# Design review: a nanobody against Pseudomonas acyl carrier protein

The target is acyl carrier protein from Pseudomonas.

Target sequence: MPARNSIDSSSKESMRAAIEIKVREVVSEVSGEDVRKVRLDSSLVSLDCEDNVEEIADAIQDEFDLDQIDDDVVEGWRTVGDICRYVLKYP

Starting nanobody, numbered sequentially along the chain: QVQLVESGGGLVQAGGSLRLSCAASGSIGFIFMMGWYRQAPGKQRELVAAIEVFGVTNYADSVKGRFTLSRDNAKNTVYLQMNSLKPEDTAVYYCNVNGLRQYWGQGTQVTVSS

Structure prediction before any mutation:
Amino acid sequence: MPARNSIDSSSKESMRAAIEIKVREVVSEVSGEDVRKVRLDSSLVSLDCEDNVEEIADAIQDEFDLDQIDDDVVEGWRTVGDICRYVLKYP
Amino acid sequence: QVQLVESGGGLVQAGGSLRLSCAASGSIGFIFMMGWYRQAPGKQRELVAAIEVFGVTNYADSVKGRFTLSRDNAKNTVYLQMNSLKPEDTAVYYCNVNGLRQYWGQGTQVTVSS
């Protein structure tokens, strides 16, 4: 049976882009910031998200149908890109 | 969790047409790809058609020009229009949705008589 391994390199790039767009949308919704200001290198502190990081984690779990994200992982997120990398590497 | 319900299968004479649909129940969340696989008796399950989140659509060579995949984003529903059906198209057709997790329907039988 074909698995994720059969997805070609252009499809993998599309999946990365789709995940990044959706993560930026989630952070925008929780932070109240315009999604155009929510970039991968944006600091969660500068987006005023440090008090909302658990809410972001919950929203990411719901959006991507993930198991509970370990507290130490969530506490280690500094940028929007950190969240994207977590989702992209999710087993 | 997400459940997929296929419909539209049945018995049809060669040269005929069928339209399959697959509706997702529950909260779907992130979807990267939706599509259809099929499995004939004694054969391995094979890709028929799939559509990616940005609209790119891929078809098995054996169905190109005869089958058309479409998606209704508002209803989280994917359709497979099957024209010019051949006996070789006889199989159970399975809806497949890929997000970060993979979801399968229970299948709908398509039988094409000569």

All structures and binding effects here are computed predictions, with no experimental measurement behind them.

## The CDR aromatics and CDR3

The first candidate, F32N+F54Y+Y103F, has lower predicted affinity than the starting design, which remains the parent, the best design so far. In CDR1, F32 lies against the target's helical S11, S14 and M15, whereas the smaller, polar N32 keeps only M15. In CDR2, Y54 holds target A18 and I21 but gives up S14 and A17. In CDR3, F103 lacks tyrosine's hydroxyl and loses the hydrogen bond to target D65. The nanobody also shifts, breaking the salt bridge from its R101 to target D67. No single swap can be blamed.

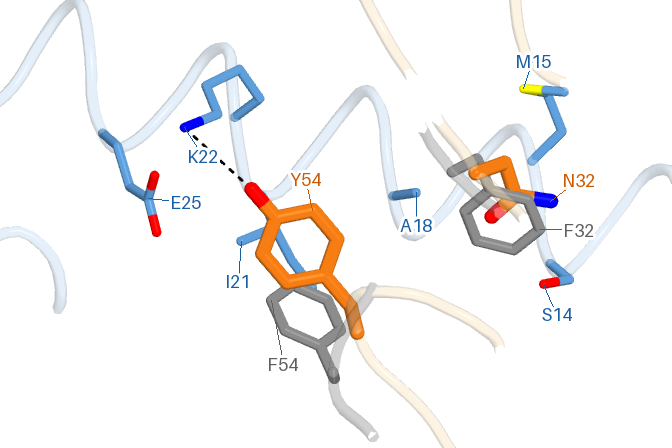
F54Y and F32N near target S14, M15, A18 and I21, with the old binder laid onto the new pose, old side chains in gray, new ones in orange and target residues in blue. Dashes in these pictures mark polar contacts in a single prediction; only those that persist from model to model count as bonds in the text.

R101Y lowers predicted affinity. The parent's CDR3 arginine forms salt bridges with D65 and D67 in a target loop and hydrogen-bonds to the D65 backbone. Tyrosine instead meets target P2, R4 and P91, bonding to the backbone of P91, while the nanobody's Y103 loses its bond to D65. These new contacts appear to be a poor exchange for a positive charge beside an acidic loop.

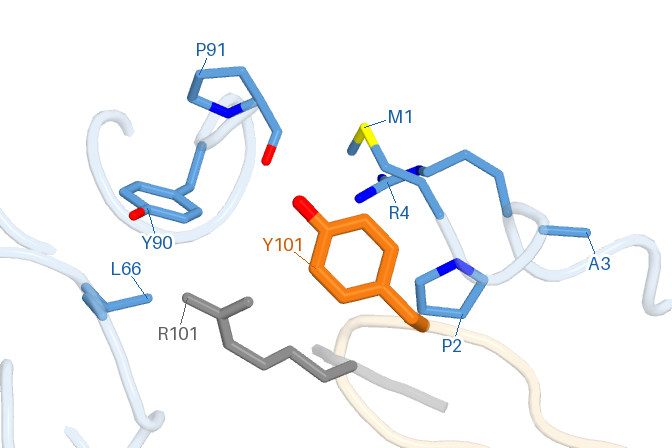
R101Y with target P2, R4, Y90 and P91.

With F32L, predicted affinity is far lower. The nanobody can no longer be placed reliably on the target, so leucine's contacts are unknown. Since leucine is also hydrophobic, the result suggests that the surface at target S11, S14 and M15 needs the size or flat shape of the ring.

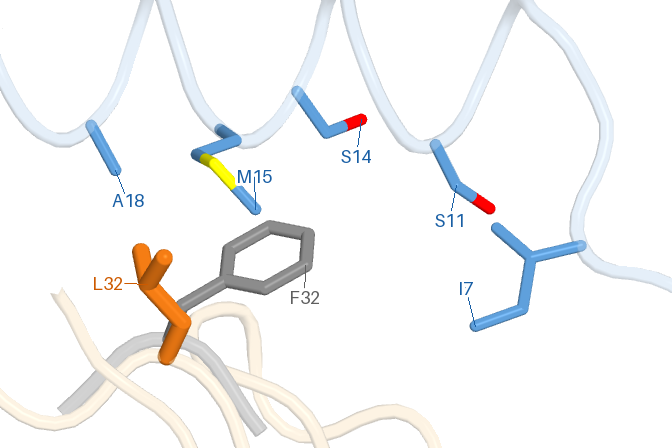
F32L beside target S11, S14 and M15.

F30W+L100Y gives lower predicted affinity. In the parent, F30 of CDR1 sits among target A18, I19, K22 and F64, and L100 of CDR3 rests on target F64 and V87. Both swaps add bulk around F64, so crowding is plausible, but the modelled binding mode is too uncertain to confirm it.

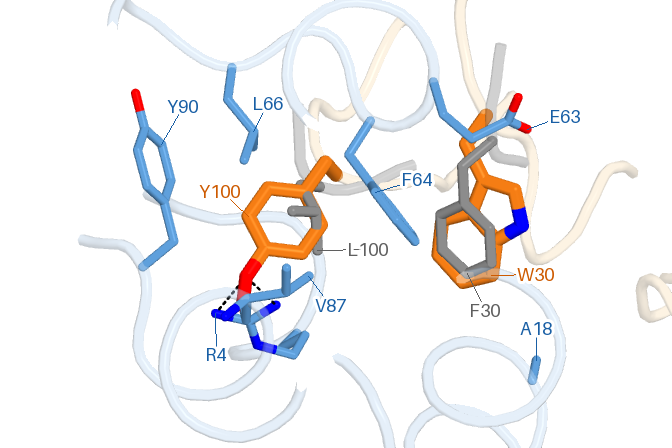
F30W and L100Y around target A18, F64, V87 and Y90.

N98E raises predicted affinity and is carried into the new parent. The CDR3 asparagine has no stable contact with the target, and the longer, charged glutamate only grazes target M15. Elsewhere, nanobody F30 gains contact with target M15 and E63, and framework W104 with target P2, although R101 lies less closely against target D65. The benefit may therefore be indirect, since the glutamate's own contact does not explain it.

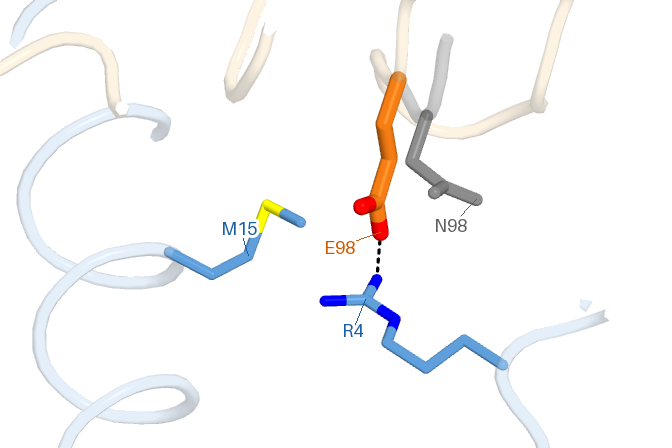
N98E with target R4 and M15.

## CDR1 and CDR3 around target F64

Predicted affinity is lower for F30L+M33S+L100I than for the N98E parent. L30 keeps target A18, F64 and the backbone-to-backbone hydrogen bond with E63, but lacks the ring's reach to M15, I19 and K22. Nanobody F32 trades target S14 for A18 and I19, and I100 adds target L66 and Y90 to the contacts leucine makes. Position 33 in CDR1 has no lasting contact with either side chain, so any effect there is probably indirect.

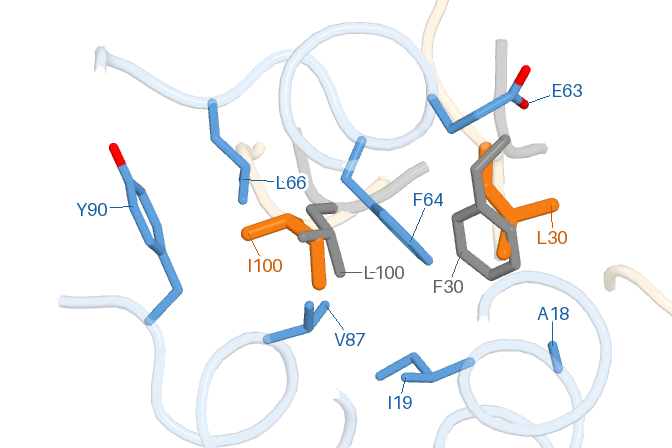
F30L and L100I among target A18, F64, L66, V87 and Y90.

F30L on its own makes predicted affinity far lower. The parent's ring spans target M15, A18, I19, K22, E63 and F64, bridging two helical stretches, and with leucine the model finds no dependable placement. In this parent, the smaller side chain seems unable to fill that space unaided.

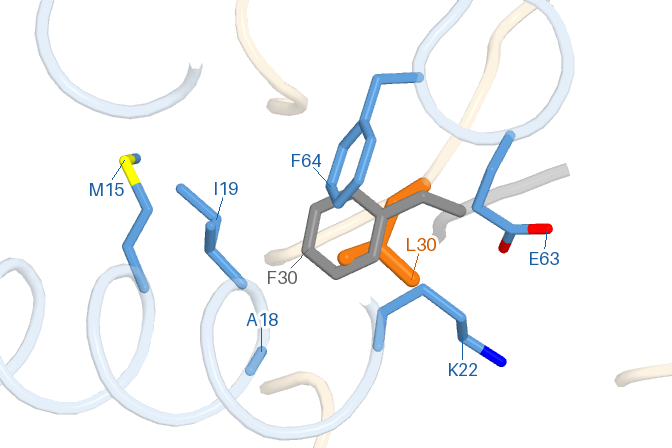
F30L facing target M15, A18, I19, K22, E63 and F64.

For I28T+F30L, predicted affinity is lower. T28 in CDR1 brushes target D65, where isoleucine has no persistent contact. L30 again covers only target A18 and F64 while keeping its backbone bond to E63. Nanobody F32 turns toward target A18 and I19, perhaps partly replacing the missing ring, and Y103 loses its hydrogen bond to target D65.

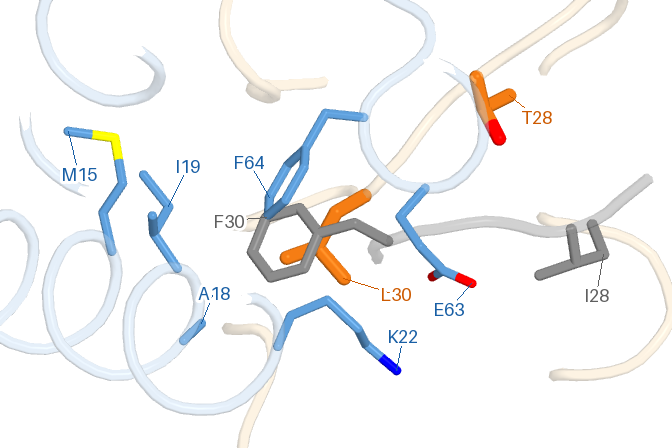
I28T and F30L near target A18, K22, E63 and F64.

F30L+M33S+G99A also comes out lower in predicted affinity. L30 has the same reduced footprint, S33 makes no stable contact, and A99 in CDR3 loses glycine's faint touch on target M15. The nanobody repositions: its E52 gains a hydrogen bond to target S14, but its R101 loses both the bond to the target's D65 backbone and the D67 salt bridge. That looser hold on the acidic loop may contribute.

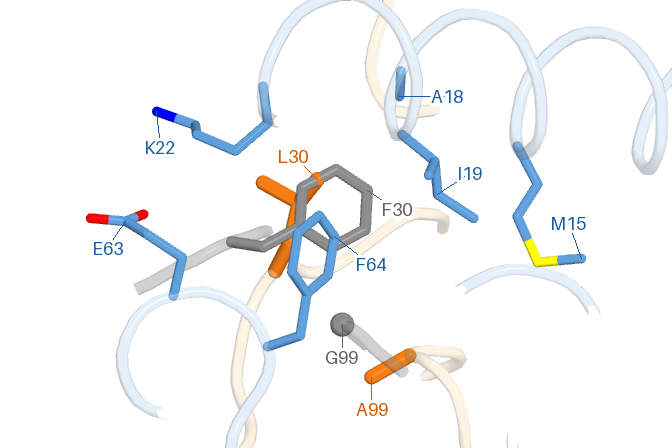
F30L and G99A with target M15, A18, E63 and F64.

F30L+G99A+L100I has higher predicted affinity, and all three swaps join N98E in the parent. L30 retains target A18, F64 and the E63 backbone bond, while A99 has no regular partner. The β-branched I100 keeps target F64 and exchanges V87 for L66 and Y90. In a shifted pose, nanobody F32 leaves target S14 for A18 and I19, and S27 takes over from Y103 in hydrogen-bonding to target D65.

Each of these swaps has already appeared in a candidate with lower predicted affinity. Here A99 and I100 occur together and M33 is retained, which may let CDR3 settle in a way that suits the smaller L30. The credit belongs to the combination.

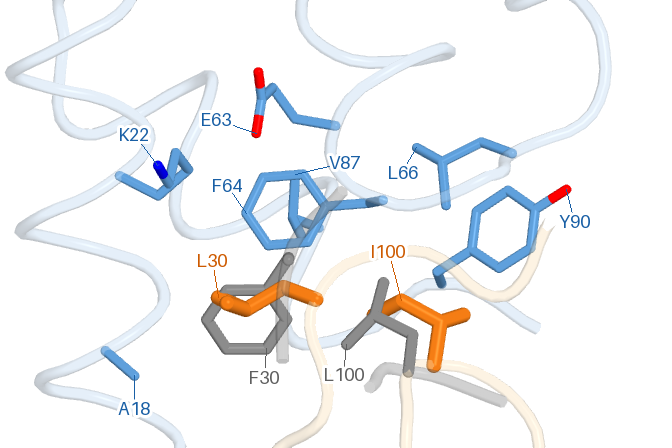
F30L and L100I beside target A18, E63, F64, L66 and Y90.

With I28T+Q102H, predicted affinity is higher, and this candidate becomes the parent. T28 skims target F64 and D65 just as isoleucine does. H102 in CDR3 drops glutamine's marginal contact with target R4, and nanobody S27 loses its hydrogen bond to target D65. A small polar residue may suit the edge of the acidic loop better than isoleucine, but the contacts do not account for the gain.

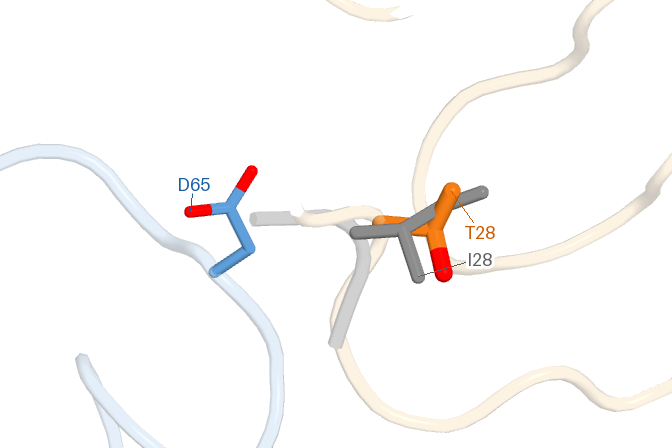
I28T next to target D65.

## Along the target's helices and acidic loop

G29K+F32T+R101L leaves predicted affinity far lower, with no trustworthy model of the complex. In the parent, G29 of CDR1 lies close to target E63, F64 and D65, F32 covers target M15, A18, I19 and F64, and R101 pairs with target D67. The swaps put a long side chain where there was none, remove a ring and erase the charge behind a salt bridge. Any of these could be costly.

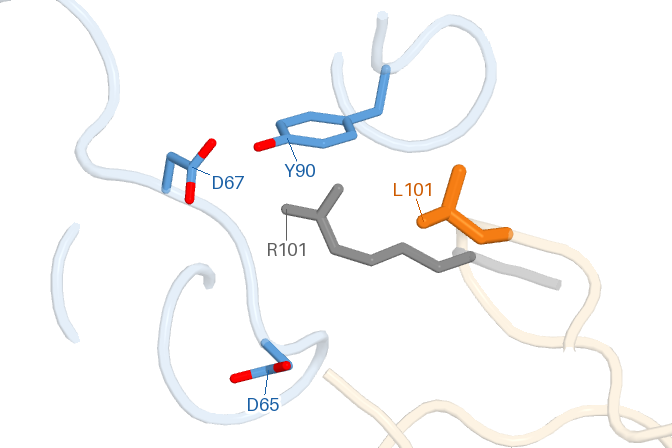
R101L near target D65, D67 and Y90, with the variant laid onto the parent's pose.

A50V+I100M leaves predicted affinity essentially unchanged, and the parent is kept. V50 in CDR2 loses alanine's slight contact with target I7. The flexible M100 preserves target F64, L66 and Y90 and also reaches V87. This hydrophobic patch appears to accept more than one nonaromatic shape, though the wider contact brings no net gain in this pairing.

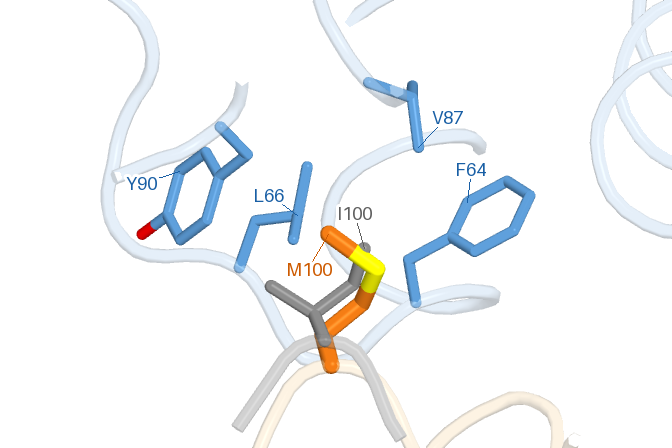
I100M against target F64, L66, V87 and Y90.

Predicted affinity is far lower with S27T+L30V+R101K. T27 in CDR1 sits more closely against target D65, and the shorter V30 keeps target F64 and the E63 backbone bond while trading A18 for K22. K101 remains positive, yet loses the salt bridge to target D67 and only grazes D65. Arginine's reach and broad guanidinium group may matter beyond charge, although the other swaps prevent a firm conclusion.

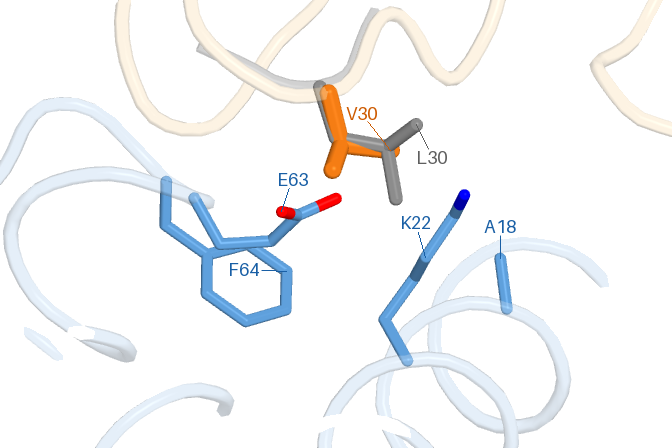
L30V with target A18, K22, E63 and F64.

V53S+I100F+Y103N sharply lowers predicted affinity, and the binding mode is unresolved. In the parent, V53 of CDR2 rests on target A18, I100 fits against target F64, L66 and Y90, and Y103 just reaches target D65. Serine offers less hydrophobic surface, a rigid ring may crowd the patch at position 100, and asparagine removes an aromatic from CDR3. Their shares of the loss cannot be separated.

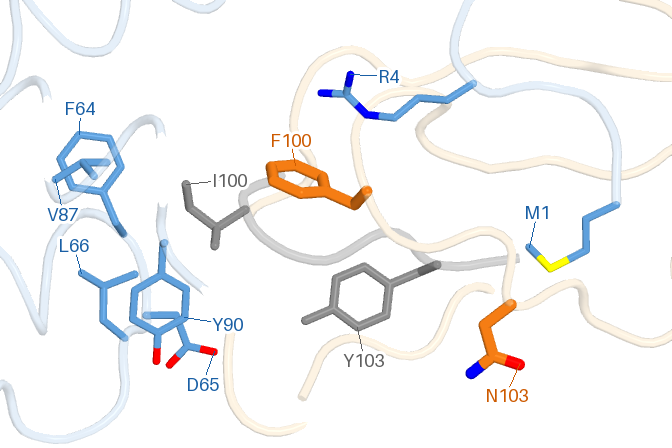
I100F and Y103N near target F64, D65, L66 and Y90, with the variant laid onto the parent's pose.

For T28Y+E52H+H102Y, predicted affinity is much lower. Y28 stays at the fringe of target F64 and D65, and Y102 gains contact with target R4. In CDR2, H52 lies against target S14 without the hydrogen bond that glutamate makes. New hydrogen bonds, from nanobody S27 to target D65 and from nanobody E98 to target S11, do not rescue the candidate. Losing the carboxylate at position 52 is one possible cause, but the contacts explain so large a drop poorly.

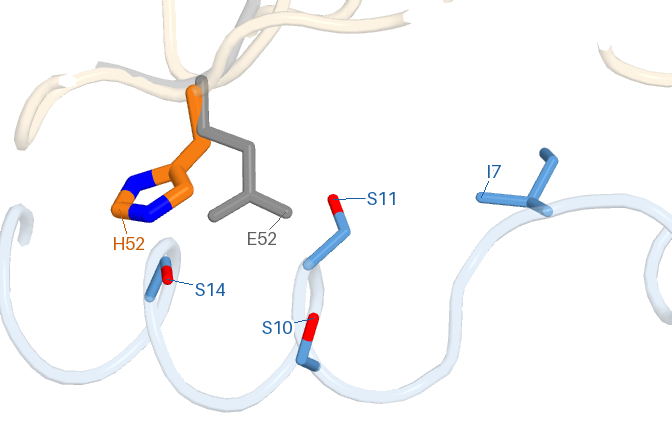
E52H beside target I7, S10, S11 and S14.

F32D yields far lower predicted affinity and no reliable placement of the nanobody. The parent's phenylalanine lies on a nonpolar surface formed by target M15, A18, I19 and F64. Aspartate would cover less of it and would have to shed water without a compensating charge. Together with F32L, this points to a need for a large ring as well as hydrophobicity.

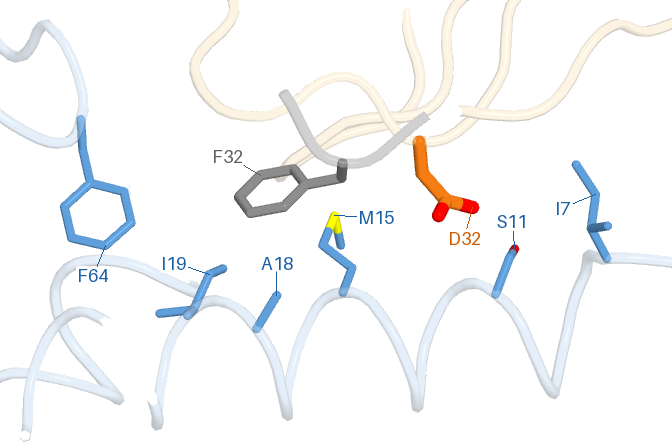
F32D facing target M15, A18, I19 and F64.

S27G+Y103R has far lower predicted affinity. G27 keeps serine's glancing contact with target D65, whereas R103 loses tyrosine's and forms no stable salt bridge with the acidic loop. Nanobody F32 also loses contact with target F64. A more flexible CDR1 or a less well supported CDR3 could be responsible, as the direct contact changes are small for such a loss.

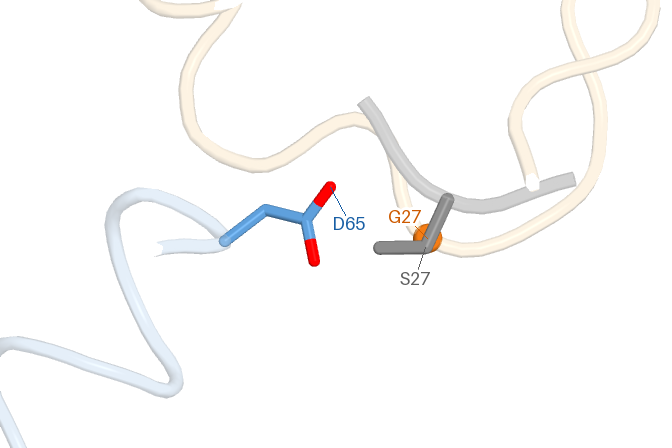
S27G next to target D65.

## The whole interface

The best design carries I28T+F30L+N98E+G99A+L100I+Q102H, and its predicted affinity is far higher than that of the starting nanobody. Its interface is modelled with confidence.

Final sequence: QVQLVESGGGLVQAGGSLRLSCAASGSTGLIFMMGWYRQAPGKQRELVAAIEVFGVTNYADSVKGRFTLSRDNAKNTVYLQMNSLKPEDTAVYYCNVEAIRHYWGQGTQVTVSS

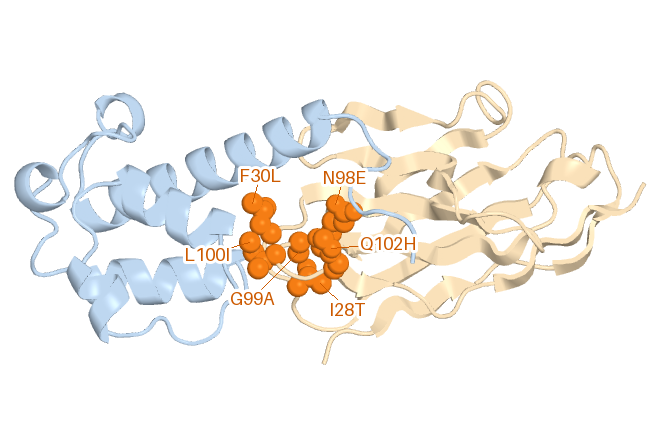
The whole final complex, with the target in pale blue, the nanobody in pale orange and side chains that differ from the start as orange spheres.

The predictions favor a binder that covers the target's hydrophobic helical surface with well-fitted nonpolar side chains. The clearest preference is for phenylalanine at binder position 32, over target M15, A18, I19 and F64. Position 30 needs a hydrophobic side chain against target A18 and F64, with its backbone bonded to E63. Phenylalanine serves there, and leucine comes out ahead only alongside A99 and I100. Position 100 suits isoleucine, or apparently methionine, against target F64, L66 and Y90. Binder V53 and F54 extend the cover around target A18, with F54 reaching S14, A17 and I21, and framework L47 meets target I7.

At the polar edges, the predictions favor arginine at binder position 101 for target D67, and glutamate at 98 despite its minimal contact. Glutamate at 52, hydrogen-bonded to target S14, and the binder's T28 and H102 are supported only by combined swaps. The changes to avoid are a smaller or polar residue at 32, replacing R101, and shrinking position 30 on its own. Aromatics at 100 and replacements for Y103 also call for caution, since every candidate containing one has lower predicted affinity, though always in company with other swaps.